# Single swaps in a minibinder against a bacterial cupin

The target is a bacterial cupin: MQTASFYNDLKFSEESVVITPMLESDFGKEIRIAFKEGQIMKEHKTKFPITVMTLRGSIEFGVGERKVILNEGDVIALEGNVMHELKALAESVVRLSLHKGDSVARVKGVLKL

The starting minibinder is: GLGVESYLDVEDEEEFQRLLREMKREVRREERRVGRRGESPELRKMRQDLNQARFALFVNFGAEDQ

All structures and outcomes here are computed rather than measured, and real binding may differ.

## Q48S

Binder Q48, on helix 3, hydrogen-bonds to the backbone of target E15 and rests against target S16. With serine here, affinity is estimated to be lower than that of the starting design. S48 only grazes S16 and is probably too short to reach the backbone.

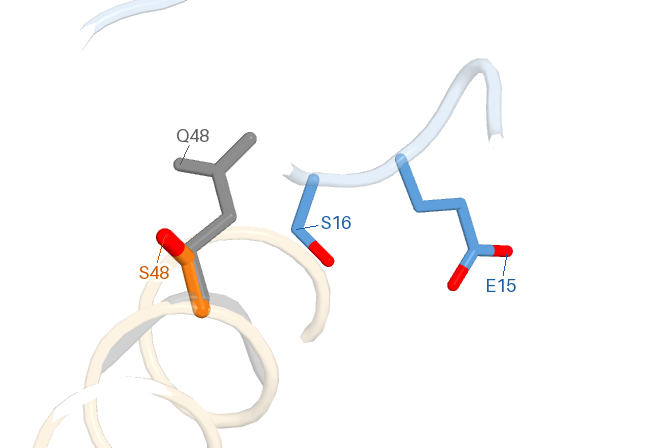
Q48S beside target E15 and S16, with the old side chain gray, the new one orange and target residues blue. The close-ups each come from a single predicted structure, whose polar contacts are dashed; some don't hold up in repeat predictions, and the text doesn't count them.

## Q48R

Arginine now replaces the same glutamine, next to target E15 and S16. Predicted affinity worsens. R48 lies against both residues without making the backbone hydrogen bond, and binder R44 loses its bond to the backbone of target E14. Since a shorter and a longer side chain both fall behind, glutamine's hydrogen bond is probably what matters.

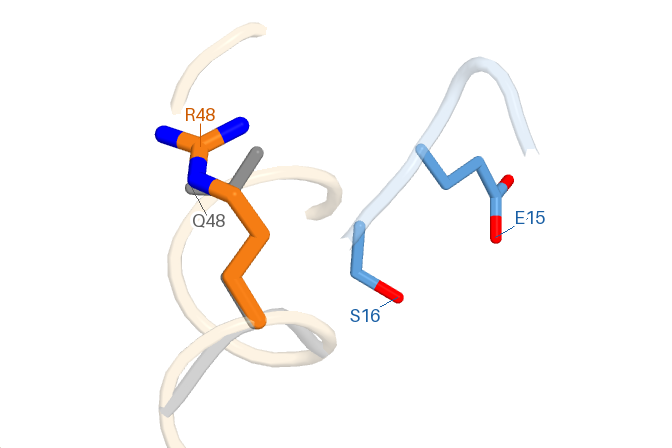
Q48R with target E15 and S16.

## D49E

Binder D49, on helix 3, forms a salt bridge with target K42, and glutamate lengthens it by one methylene. The computed verdict is a badly impaired binder. The model cannot place this mutant reliably on the target. The charge is unchanged, so reach or geometry may be responsible.

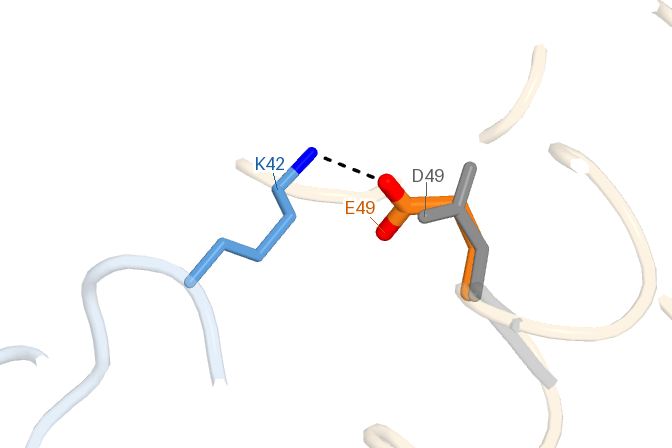
D49E with target K42.

## Q52Y

Binder Q52, also on helix 3, lies against target M41 and K42 and hydrogen-bonds to the K42 backbone and to target H44. With tyrosine here, the binder is expected to fall far behind the current lead, still the starting design. No trustworthy complex emerges. A bulky ring presumably cannot reproduce the amide's paired donor and acceptor.

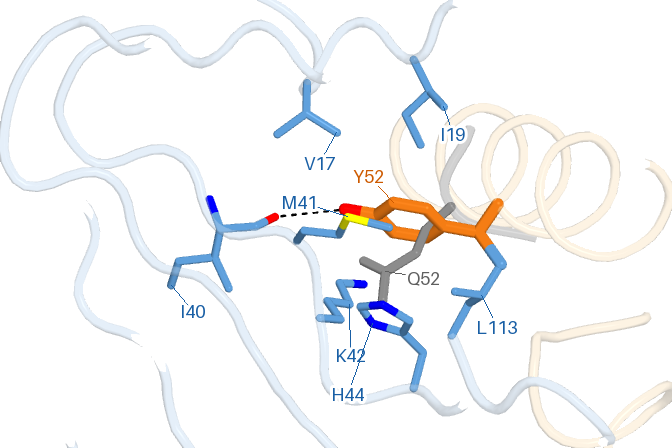
Q52Y among target residues including M41, K42 and H44.

## D49T

Threonine replaces the binder aspartate that pairs with target K42. Modelled affinity probably sinks below the current lead's. T49 has no lasting target contact, and binder Q52 loses its bond to target H44. Taken with D49E, this suggests that both the charge and the length of aspartate count.

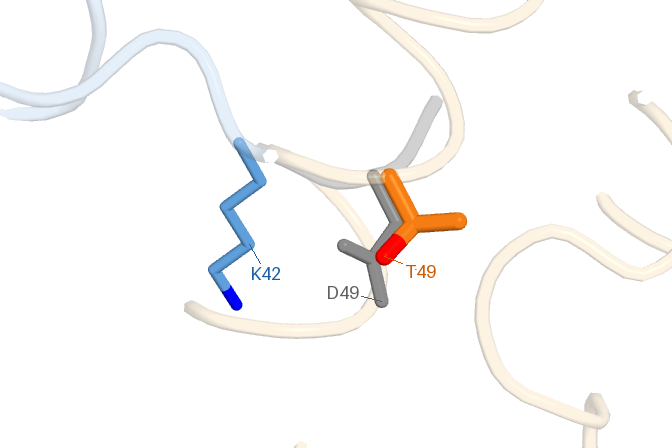
D49T with target K42.

## Q52R

Arginine takes the place of binder Q52, against target M41, K42 and H44. Predicted binding is sharply reduced. The binding mode is too uncertain to read contacts from, but like tyrosine, arginine may be too large for a spot that suits a neutral amide.

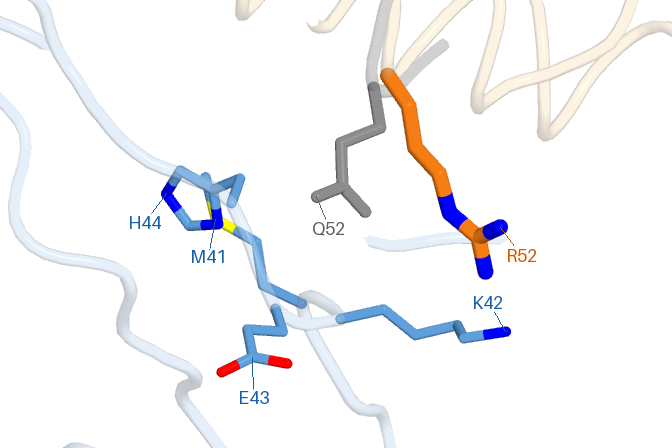
Q52R with target M41, K42, E43 and H44.

## V59L

Binder V59, on helix 3, nestles against target T46 and L98. The leucine mutant's affinity is estimated to be far below the current lead's. The model finds no convincing placement for it. Both residues are hydrophobic, so I suspect the space favors valine's compact shape.

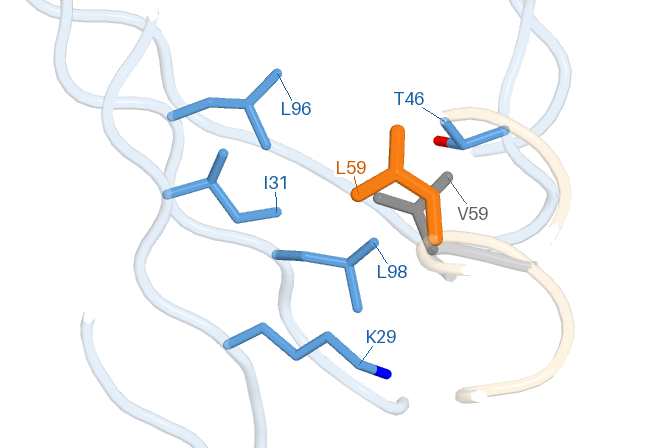
V59L among target residues including T46, L96 and L98.

## D9Y

Tyrosine replaces D9, a binder loop residue that forms a salt bridge with target K45. Computed affinity worsens greatly, and the complex is no longer predicted with confidence. A neutral ring cannot keep the ion pair, which is a plausible cause.

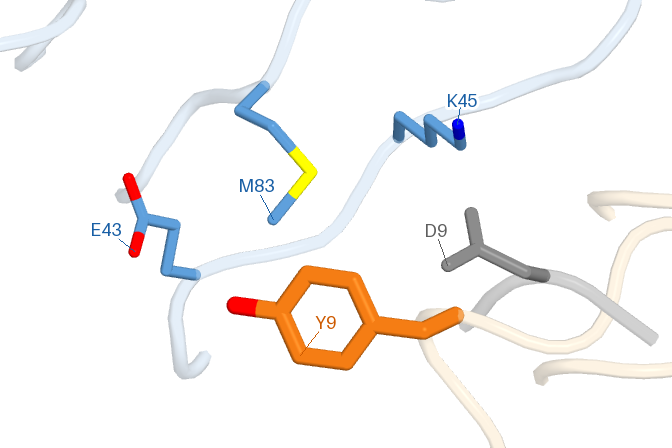
D9Y with target E43, K45 and M83.

## N51Q

Binder N51, on helix 3, hydrogen-bonds to the backbone of target V17, and glutamine moves its amide one carbon outward. The prediction is a much poorer binder. Q51 leans on target S16 and loses the backbone bond, probably because the amide overshoots its partner.

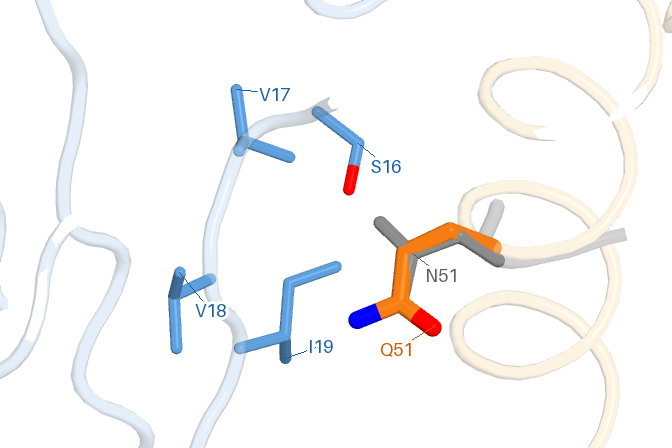
N51Q with target S16, V17, V18 and I19.

## F61T

Binder F61, on helix 3, has no persistent contact with the target. With threonine here, the binder is expected to trail the current lead by a wide margin. No dependable pose results, and the contacts do not explain why. The ring may support the binder's own fold.

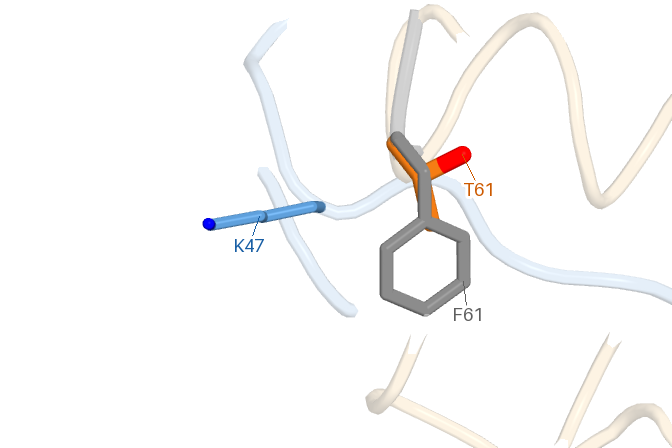
F61T with target K47.

## F58L

Binder F58, on helix 3, sits against P21, K29 and I31 on the target's strands. With leucine, modelled affinity probably rises above the current lead's. L58 touches the same residues, while binder N51 gains a hydrogen bond to target S16 and binder F55 loses contact with target T46. The smaller hydrophobe may let the helix settle more comfortably. F58L is carried forward.

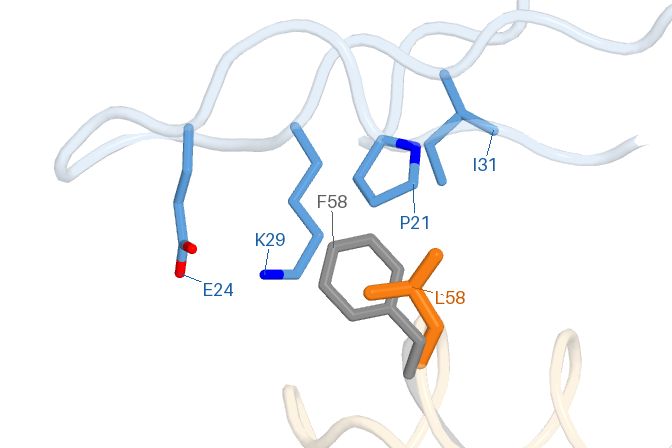
F58L with target P21, E24, K29 and I31.

## Q48R again

In the F58L background, binder Q48 still bonds to the backbone of target E15, and arginine is swapped in once more. Predicted binding is reduced relative to the current lead. As before, R48 rests on target E15 and S16 without that bond, and binder R44 lets go of the target E14 backbone. The repeat strengthens the case for these hydrogen bonds.

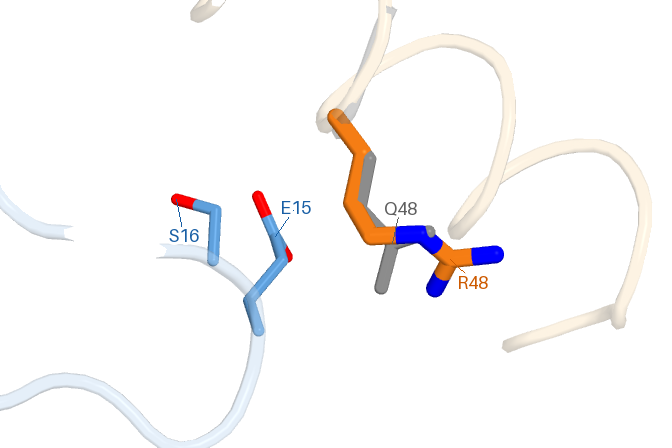
Q48R beside target E15 and S16.

## L58D

Aspartate replaces binder L58, which touches target P21, K29 and I31. Affinity is estimated to be far lower than the current lead's. D58 gains a salt bridge and a backbone hydrogen bond to K29 but gives up the packing. Phenylalanine and leucine both cover this largely nonpolar patch, and an ion pair apparently cannot make up for losing that cover.

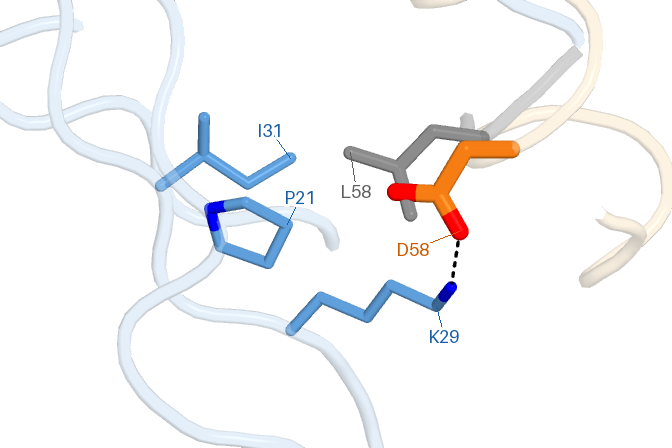
L58D with target P21, K29 and I31.

## K45E

The binder's K45, on helix 3, sits near the like charge of target K42 and here becomes glutamate. Predicted affinity improves. E45 forms a salt bridge with K42, alongside binder D49. Turning repulsion into attraction probably outweighs the packing lost between binder R44 and target E15, and between binder F55 and target H44. The current lead is now F58L+K45E.

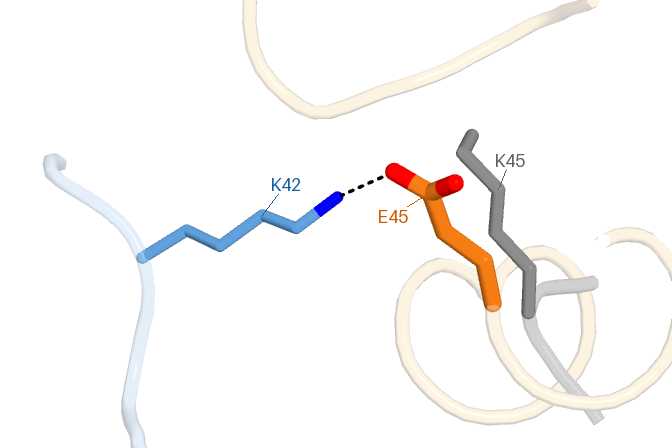
K45E with target K42.

## Y7F

Binder Y7, on helix 1, makes no stable target contact, and phenylalanine removes its hydroxyl. The model judges this an improved binder. F7 does not engage the target either, and binder V4 and L8 lose contact with target H44 and K45, respectively. The contacts do not account for the gain, which might arise within the binder. The current lead becomes F58L+K45E+Y7F.

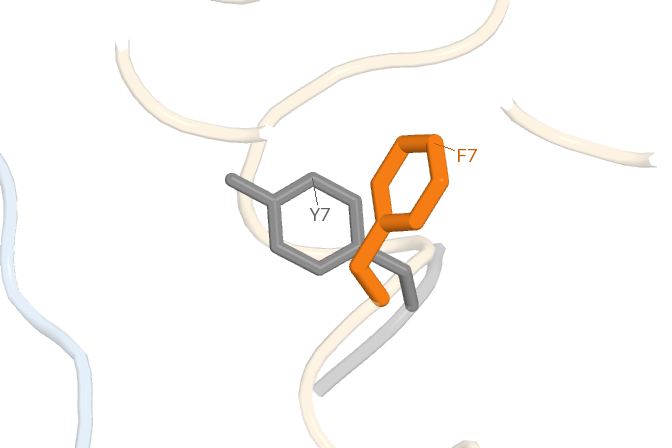
Y7F, with no target residue close enough to draw.

## N60W

Binder N60, on helix 3, hydrogen-bonds to target K47 through its own backbone and also bonds to the K47 backbone. With tryptophan here, the binder is expected to underperform the current lead badly. W60 spreads across target K45, T46 and K47 and bonds to the backbone of target K45, but the K47 bonds are gone. The broader contact seems a poor substitute for them.

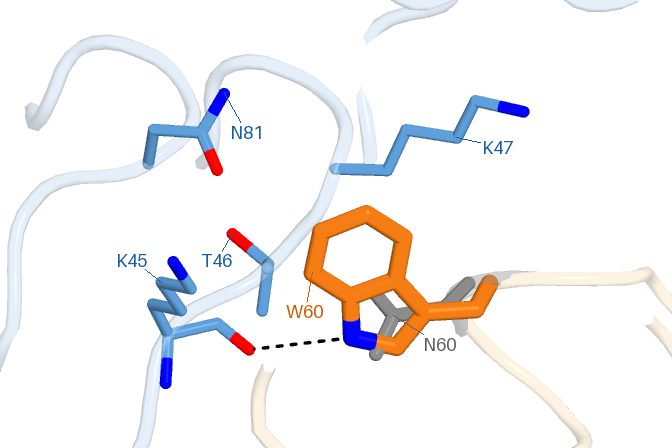
N60W with target K45, T46, K47 and N81.

## Q17R

Binder Q17, on helix 2, has no regular partner on the target. With arginine, computed affinity probably stays level with the current lead's. R17 finds no partner either, which likely explains the indifference. The swap is not kept.

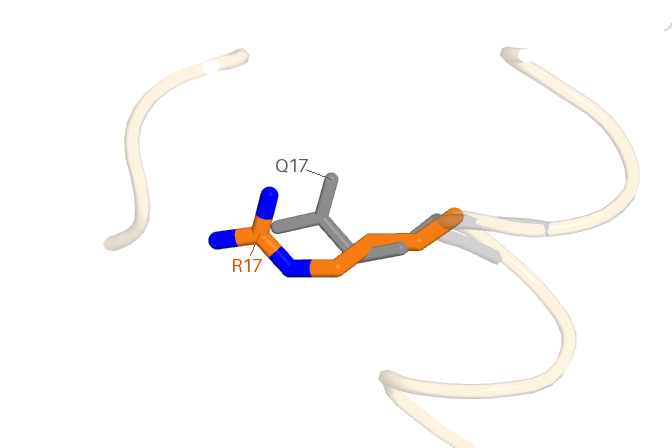
Q17R, with no target residue near enough to show.

## L57Y

Tyrosine replaces binder L57, a helix 3 residue without sustained target contact. Predicted binding is greatly reduced. Y57 also stays off the target, although binder F55 now touches target H44 and the backbone of binder G62 bonds to target K29. These gains do not explain the drop. Perhaps the larger ring disturbs the binder's internal packing.

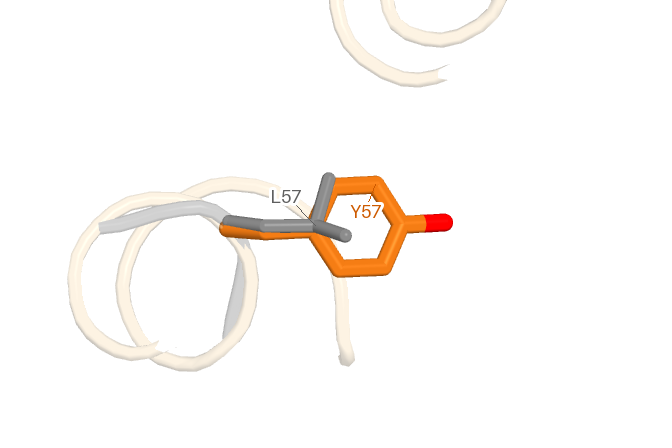
L57Y, with no target residue within drawing range.

## F58L+K45E+Y7F and the target's preferences

The best design overall carries F58L+K45E+Y7F. It has a confidently modelled interface and is predicted to bind far better than the start.

Its sequence is: GLGVESFLDVEDEEEFQRLLREMKREVRREERRVGRRGESPELREMRQDLNQARFALLVNFGAEDQ

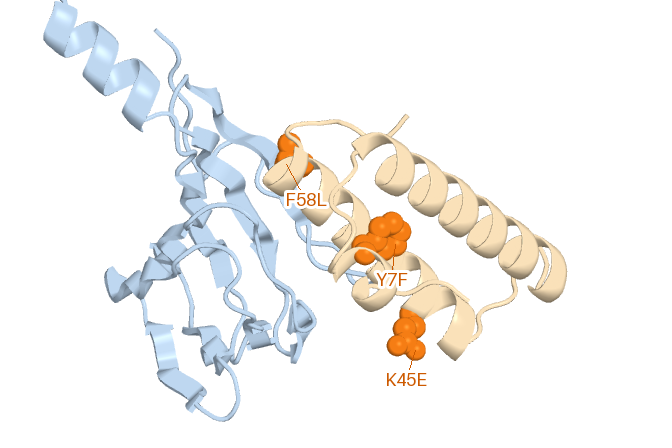
The final complex, with the target pale blue, the binder pale orange and the side chains changed by F58L+K45E+Y7F as orange spheres.

The predictions favor an interface carried mainly by binder helix 3, with hydrophobic side chains facing the target's strands. Binder F55, never swapped, covers target I19, M41 and L96. Binder position 58 prefers leucine to phenylalanine against target P21 and K29, and fares badly with aspartate. Position 59 prefers valine to leucine against target T46 and L98.

Along the target's loops, the model favors amides that reach the backbone: binder Q48 to target E15, N51 to V17, Q52 to K42 and N60 to K47. Every replacement tried at these positions lowers predicted affinity. It also favors complementary charges, with binder E45 and D49 at target K42 and binder D9 at target K45. Binder R47 pairs with target E15, though that position is untested.

The predictions argue against a positive charge at binder position 45, bulky replacements for the amides, and even one extra carbon at positions 49, 51 or 59. Binder residues without target contacts also need care: position 17 tolerates arginine, but the model prefers phenylalanine at 7 and 61 and leucine at 57 to the alternatives tried.